# Designing a minibinder against a protein-tyrosine-phosphatase

The target is a protein-tyrosine-phosphatase from Pseudomonadota.

Target sequence: MFVCTGNICRSPTAHALLAHKARAAQLEVDSAAISDEERGNPPDPRSVAEARRRGIEMPAHRARQVRASDFERFDTIVGMTGQHCAALRRLAPAGTAHRIHLLTDFADGLSGDVPDPWYGDRQAFVEAFDLIERGVDGLLAKLTAPDRA

Starting binder sequence: QLISSEKLERLYEYYAGRYKPIVEFRSMIYEFHYQGLITDRQLDYLDKKVRKRMMEHRAEARRR

The predicted pose of the binder on its target:
Amino acid sequence: MFVCTGNICRSPTAHALLAHKARAAQLEVDSAAISDEERGNPPDPRSVAEARRRGIEMPAHRARQVRASDFERFDTIVGMTGQHCAALRRLAPAGTAHRIHLLTDFADGLSGDVPDPWYGDRQAFVEAFDLIERGVDGLLAKLTAPDRA
Amino acid sequence: QLISSEKLERLYEYYAGRYKPIVEFRSMIYEFHYQGLITDRQLDYLDKKVRKRMMEHRAEARRR
């Protein structure tokens, strides 16, 4: 499960990328928000447009908040930033905090936060998408790797 | 085949009065663009207006 602040820009992009790339692998993919500001809203259409330019259809998803039950349902819960991961650790039920990961930790040579593209231009969305794709590719490789890679 | 800027302004005024309708209108103008019904320039102009109006509605809703 992917998590950002509003669940309209970054976490829907990661959700769409993994769902697209892992469609044969029967993975359950979802996304959610730390805040309720965008609850019930569709993904940001700038993120939808960037996905379409890359041949990726954004899932029919409406923004929702993270729930405690998500930590039992999903083996892997991924924040877009360190602040998201900190908020997730505060919400995590006992014994589940080990499921929380930072997206960029899955990609070799990548570190830090995925910037919020909301206040930016098209290039900000392109750059966020590229970073998210690198993290998702690393995560997918880990989720689908045999014991020996 | 292109939607005129004048028609787009009338559509904006129809949807701009409330938060949920203008959020849906924003998705509509991106769909229009994807289908080739509006130009890059028309989309950029309208998206800036719509985002500003969305922020205004949210600020109004958070009245202290």
């Amino acid at each position: 499960m992917f998590v950002c602040t509003g669940n309209i820009c970054r976490s829907p992009t990661a959700h769409a990328l993994l769902a697209h790339k892992a469609r044969a692998a029967q993975l359950e993919v979802d996304s959610a928000a730390i805040s309720d500001e965008e609850r019930g809203n569709p993904p940001d259409p700038r993120s939808v447009a960037e996905a379409r330019r890359r041949g990726i259809e954004m899932p029919a998803h409406r923004a929702r908040q993270v729930r405690a039950s998500d930590f039992e349902r999903f083996d892997t819960i991924v924040g877009m930033t360190g602040q998201h991961c900190a908020a997730l650790r505060r919400l995590a039920p006992a014994g589940t905090a080990h499921r929380i990961h930072l997206l960029t930790d899955f990609a070799d040579g990548l570190s830090g936060d995925v910037p919020d593209p909301w206040y930016g231009d098209r290039q900000a969305f392109v750059e966020a998408f590229d970073l998210i794709e690198r993290g998702v590719d690393g995560l997918l490789a880990k989720l689908t790797a045999p014991d020996r890679a | 085949q292109l939607i005129s800027s004048e028609k787009l302004e009338r559509l904006y005024e129809y949807y701009a009065g409330r938060y949920k309708p203008i959020v849906e209108f924003r998705s509509m103008i991106y769909e229009f663009h994807y289908q080739g019904l509006i130009t890059d320039r028309q989309l950029d102009y309208l998206d800036k207006k719509v985002r500003k109006r969305m922020m205004e509605h949210r600020a109004e809703a958070r009245r202290r």

Every structure and binding outcome described here is a computational prediction, not a measurement.

## Helix 2 and the target's loop and helix residues

Q: Would Lys20Tyr, in the binder's helix 2, tighten or loosen the grip on the target?

A: Neither, the prediction suggests. In the parent (the best design so far, here the starting one), Lys20 hydrogen-bonds to target Asn41 and the backbone of target Arg39. Tyrosine keeps only the backbone bond. Binder Met55 also loses contact with target Trp118, and binder Arg58 its salt bridge to target Glu37, at no evident net cost. Only improvements are carried forward, so Lys20 stays.

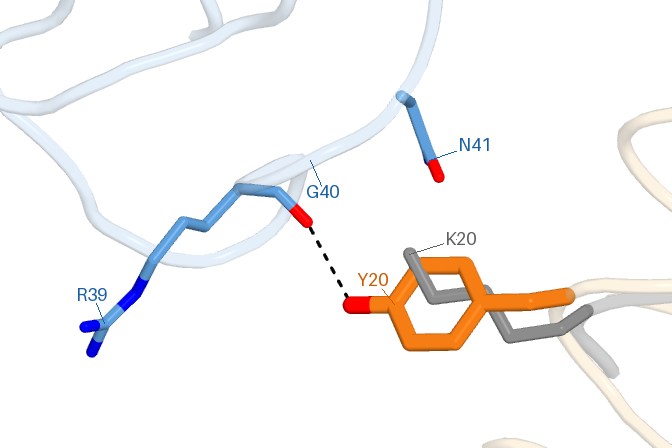
Lys20Tyr beside target Arg39, Gly40 and Asn41, with the old side chain gray, the new one orange and target residues blue. Dashes in these pictures mark polar contacts in a single prediction; the text counts only contacts that most of the models share.

Q: Is the Arg26Gly design, altered in helix 2, predicted to be the better binder?

A: No, it is predicted to be comparable. Arg26 forms a salt bridge with target Asp44 and rests against target Pro45 and Arg46, placing like charges close together. Glycine only grazes Pro45. Relief from repulsion may offset the lost contacts.

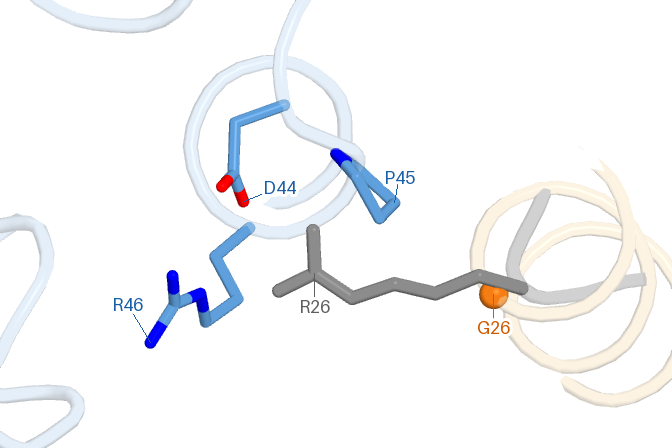
Arg26Gly with target Asp44, Pro45 and Arg46.

Q: Is Glu24Asp, in helix 2, favourable or unfavourable for binding?

A: Neither; it looks neutral in the model. Glu24 pairs with target Arg62, whereas the shorter aspartate finds no lasting partner. Binder Arg51 gains contact with target Trp118 as binder Met55 loses it, and binder Arg58 releases target Glu37. The Glu24 salt bridge appears dispensable.

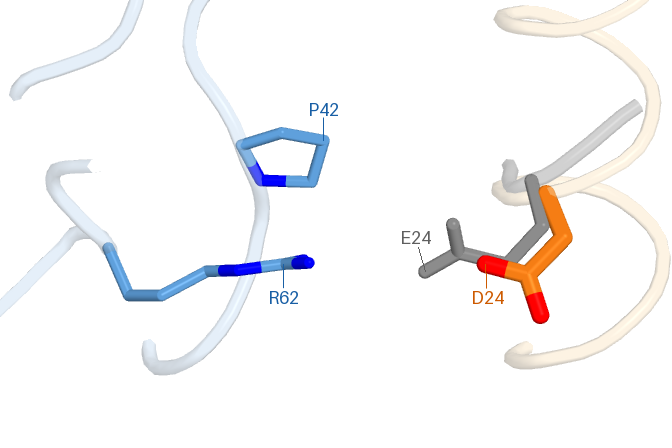
Glu24Asp with target Pro42 and Arg62.

## Around target Pro45, Arg46 and Arg52

Q: Claim: the Tyr34Asp design binds better than the parent. Agree or disagree?

A: Disagree; it is predicted to bind worse. Tyr34, in helix 2, lies against target Arg52, and with aspartate the binder cannot be placed reliably. An acid near an arginine sounds attractive, but a broad ring may offer a surface that a short charged group cannot replace.

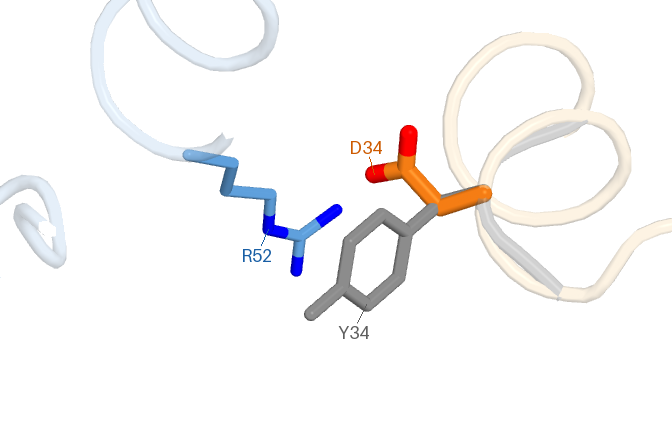
Tyr34Asp overlaid on the parent's pose, beside target Arg52.

Q: Could you tell me whether Tyr30Leu loses or gains affinity relative to the parent?

A: It loses predicted affinity. Tyr30, in helix 2, covers target Pro45, Arg46 and Ala49, while the leucine design has no dependable binding arrangement. Leucine is hydrophobic but shorter and branched, so nonpolar character alone seems insufficient here.

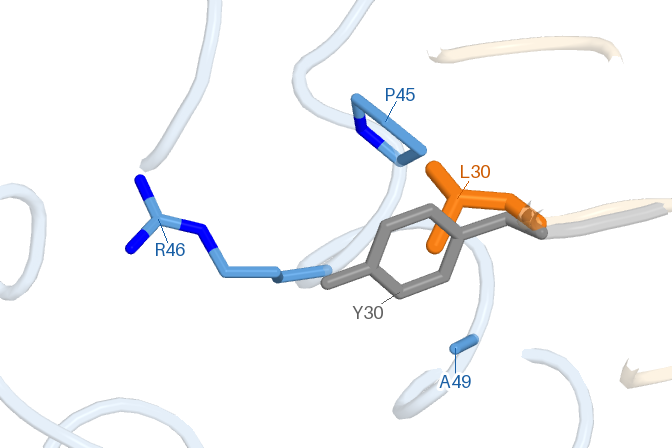
Tyr30Leu overlaid on the parent's pose, with target Pro45, Arg46 and Ala49.

Q: Is the Asp47Tyr design, altered in helix 3, worse at binding than the parent?

A: Yes, it is computed to be worse. Asp47 only brushes target Arg46, yet tyrosine leaves the binder's placement uncertain. So faint a contact does not explain the result, though losing a negative charge near the arginine or adding bulk could matter.

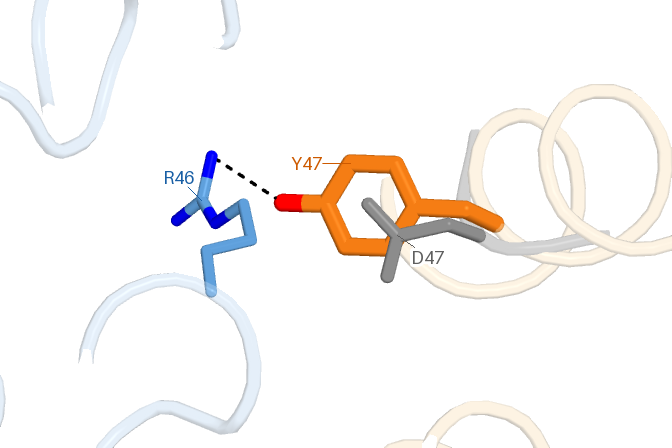
Asp47Tyr beside target Arg46.

Q: Would Ser27Lys, in helix 2, strengthen or weaken the hold on the target?

A: Weaken it, according to the prediction. Ser27 makes glancing contact with target Pro42 and Pro45, and with lysine no convincing complex emerges. A long, charged side chain may be hard to accommodate beside these rigid, nonpolar rings.

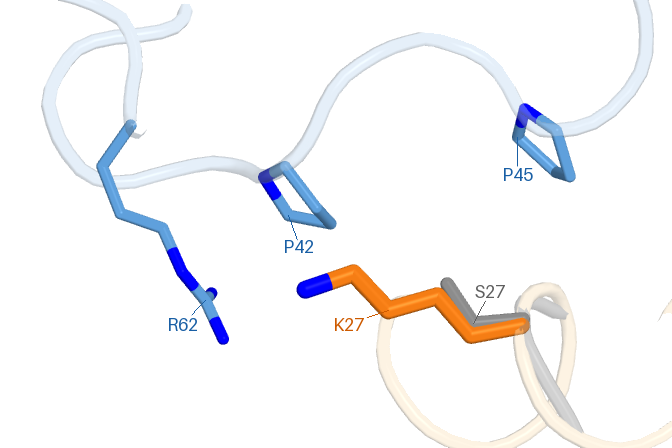
Ser27Lys overlaid on the parent's pose, with target Pro42, Pro45 and Arg62.

Q: Is Tyr34Ser expected to make a better binder?

A: No, it is predicted to be worse. The ring that meets target Arg52 is gone, and the binder's position becomes unclear. Because neutral serine and acidic aspartate both fall short, loss of the ring is the likely common cause.

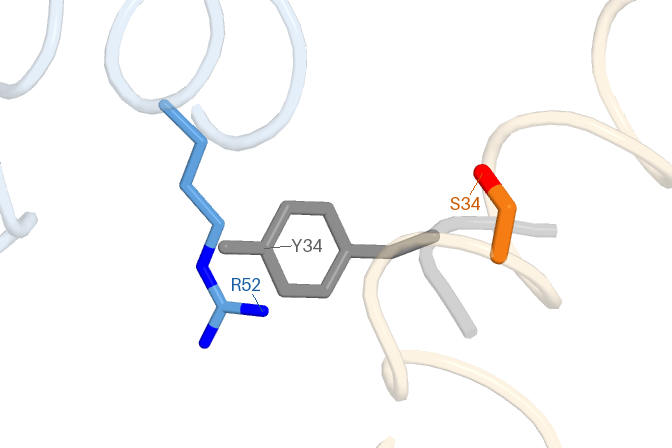
Tyr34Ser beside target Arg52.

Q: State whether Tyr30Asn is favourable or unfavourable for binding.

A: Unfavourable, as modelled. Tyrosine spans target Pro45, Arg46 and Ala49, whereas asparagine yields no trustworthy docked structure. This small polar side chain probably covers too little of the patch.

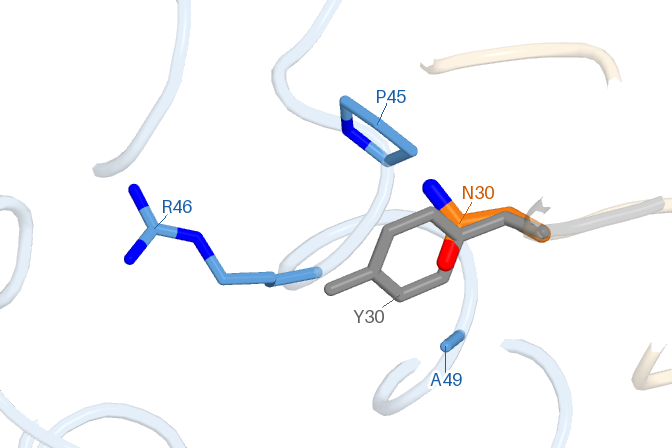
Tyr30Asn overlaid on the parent's pose, with target Pro45, Arg46 and Ala49.

Q: Claim: the Arg26His design is a better binder than the parent. Agree or disagree?

A: Agree; it is predicted to bind far better and becomes the new parent. Histidine gives up the salt bridge to target Asp44 but still nestles against target Pro45 and Arg46. Being mostly uncharged, it plausibly removes repulsion while preserving the packing that glycine sacrifices.

Changes along helix 3 may contribute too. Binder Arg51 now leans on target Arg46 and hydrogen-bonds to the backbone of target Gly120, and binder Met54 meets target Trp118, although binder Arg58 loses its bridge to target Glu37.

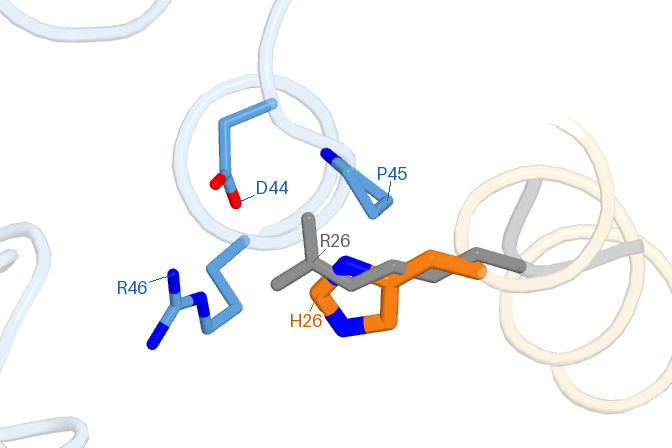
Arg26His with target Asp44, Pro45 and Arg46.

Q: Does Tyr30Gln lose or gain affinity relative to this new parent?

A: It loses a great deal of predicted affinity. Without tyrosine over target Pro45, Arg46 and Ala49, the bound arrangement is again doubtful. Glutamine reaches farther than asparagine, but neither amide nor leucine matches tyrosine, which suggests that the patch needs a large, flat ring.

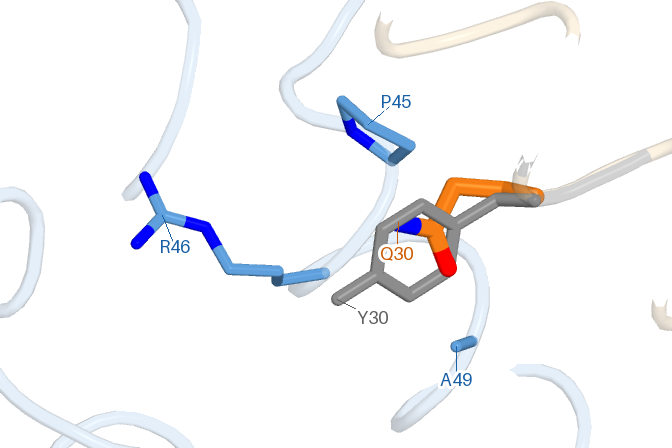
Tyr30Gln overlaid on the parent's pose, with target Pro45, Arg46 and Ala49.

## Helix 3 and the target's Trp118 loop

Q: Is the Arg51Trp design, altered in helix 3, a worse binder than the parent?

A: Yes, far worse in the prediction. Arg51 touches target Arg46, despite their like charges, and bonds to the backbone of target Gly120. Tryptophan trades these for contact with target Trp118 and Tyr119, while binder Met54 loses Trp118. The bulky ring may disturb the neighbouring fit.

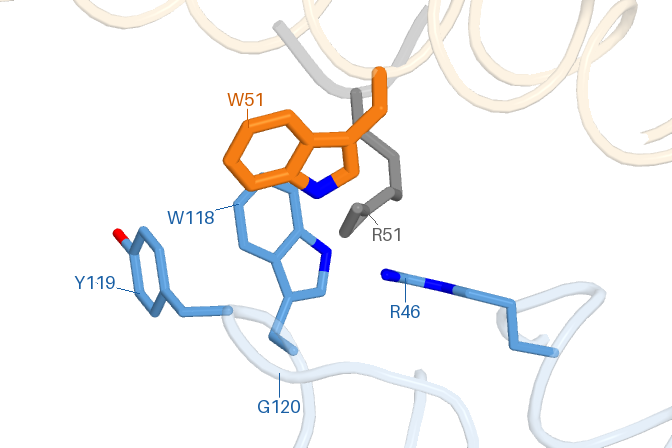
Arg51Trp with target Arg46, Trp118, Tyr119 and Gly120.

Q: Would Arg51Met tighten or loosen the grip on the target?

A: Tighten it, as modelled, so Met51 joins His26 in the parent. Methionine loses the hydrogen bond to target Gly120 but keeps contact with target Arg46 and adds target Trp118. A flexible, neutral chain probably fills this space without repelling Arg46, and binder Met54 keeps its own contact with Trp118.

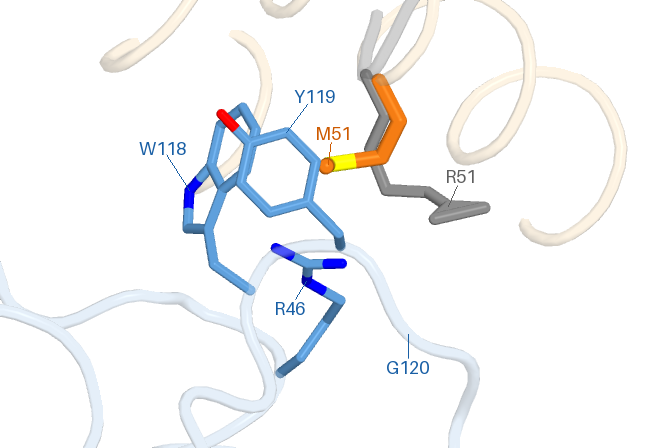
Arg51Met with target Arg46, Trp118, Tyr119 and Gly120.

## Polar contacts with the target's loops

Q: Is the Arg62Lys design, altered in the binder's helix 3, predicted to bind better?

A: No, it is predicted to be comparable. In the parent, binder Arg62 forms a salt bridge with target Glu37. Lysine retains the charge but makes no persistent contact, so this bridge seems to add little.

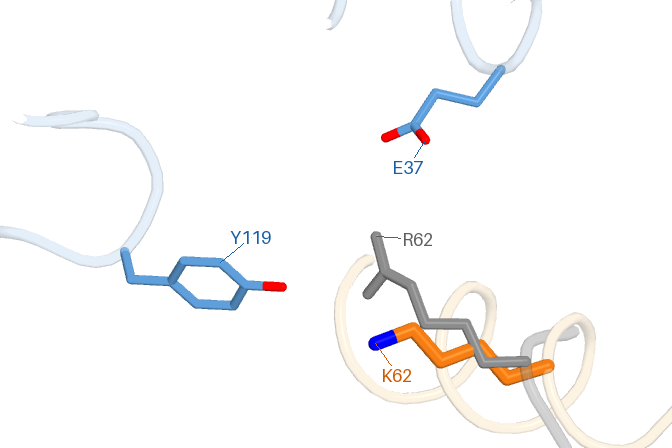
Binder Arg62Lys with target Glu37 and Tyr119.

Q: Is Lys20Thr favourable or unfavourable for binding?

A: Unfavourable, by prediction. Lys20 hydrogen-bonds to the backbone of target Arg39, while threonine merely skims target Asn41. Tyrosine keeps that bond and is tolerated in the starting design, so reach may matter more than charge. Threonine's branching also tends to suit helices poorly.

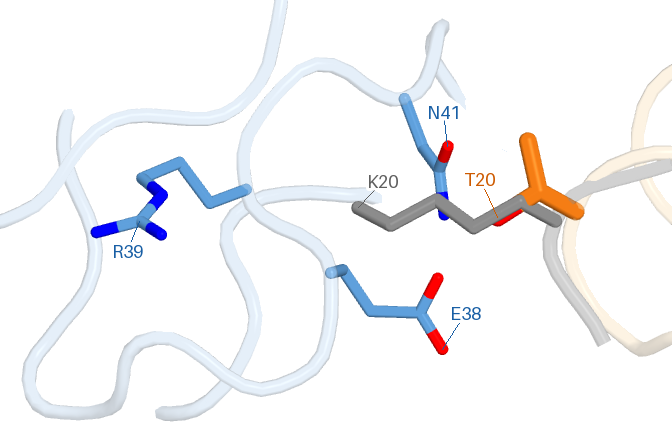
Lys20Thr with target Glu38, Arg39 and Asn41.

Q: Claim: Glu24Thr improves on the parent. Agree or disagree?

A: Disagree; predicted binding is about equal. Threonine drops the salt bridge to target Arg62 and finds no regular partner, while binder Lys20 gains contact with target Asn41. As with aspartate, the loss seems cheap, perhaps because water competes well for such charges.

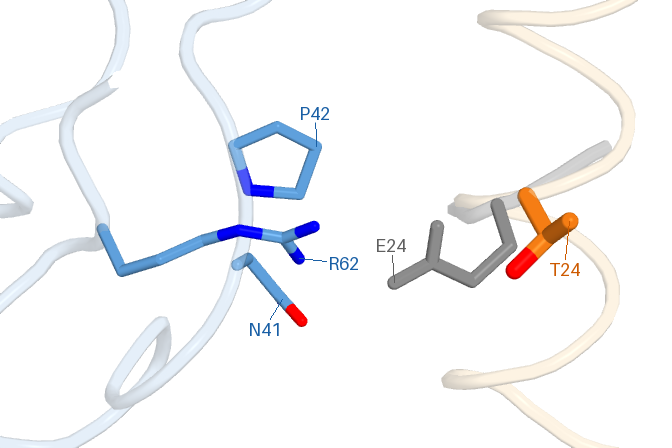
Glu24Thr with target Asn41, Pro42 and Arg62.

Q: Is the binder's Arg62His design worse at binding than the parent?

A: No, they are computed to be comparable. Histidine loses the bridge to target Glu37 and makes no consistent contact in its place. Together with the lysine result, this suggests a tolerant position. The parent keeps its arginine.

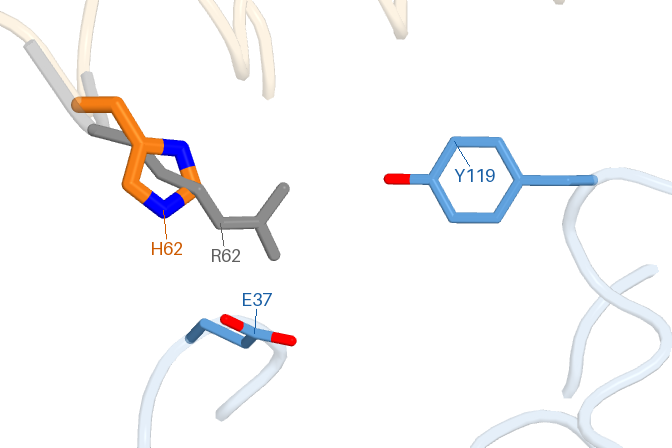
Binder Arg62His with target Glu37 and Tyr119.

## Between target Arg46 and Trp118

Q: Would Met51Phe strengthen or weaken the hold on the target?

A: Weaken it, the model indicates. Phenylalanine keeps methionine's contacts with target Arg46 and Trp118 and adds target Tyr119, so the contacts alone do not explain the decline. Given the tryptophan result, a rigid ring may fit here less comfortably than a flexible chain.

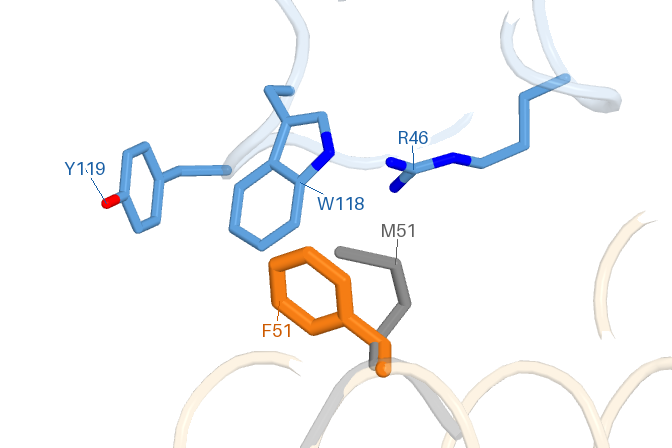
Met51Phe with target Arg46, Trp118 and Tyr119.

## The whole interface

The best design carries Arg26His and Arg51Met and is predicted to bind far better than the starting design, with a confidently modelled interface.

Final binder sequence: QLISSEKLERLYEYYAGRYKPIVEFHSMIYEFHYQGLITDRQLDYLDKKVMKRMMEHRAEARRR

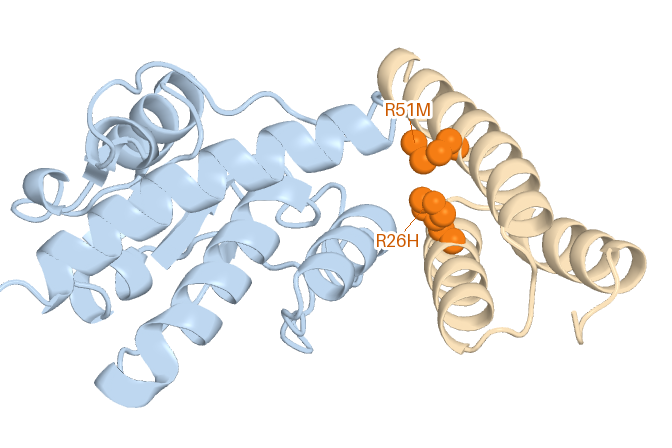
The final complex, with the target pale blue, the binder pale orange and the substituted His26 and Met51 side chains as orange spheres.

On helix 2, the predictions favour rings laid against the target's helical surface: Tyr30 over Pro45, Arg46 and Ala49, Tyr34 against Arg52, and a largely neutral His26 beside Pro45 and Arg46. Binder position 20 appears to need a hydrogen-bonding side chain long enough to reach the backbone of target Arg39.

On helix 3, they favour flexible, uncharged Met51 between target Arg46 and Trp118. Binder Met54 and Met55 also contact Trp118, though neither is tested by substitution. The salt bridges from binder Glu24 and Arg62 each look optional.

The predictions argue against smaller, nonaromatic residues at binder positions 30 and 34, aromatic rings at 51, threonine at 20, lysine at 27 and tyrosine at 47. Near target Arg46, they favour keeping close packing while avoiding positive charge.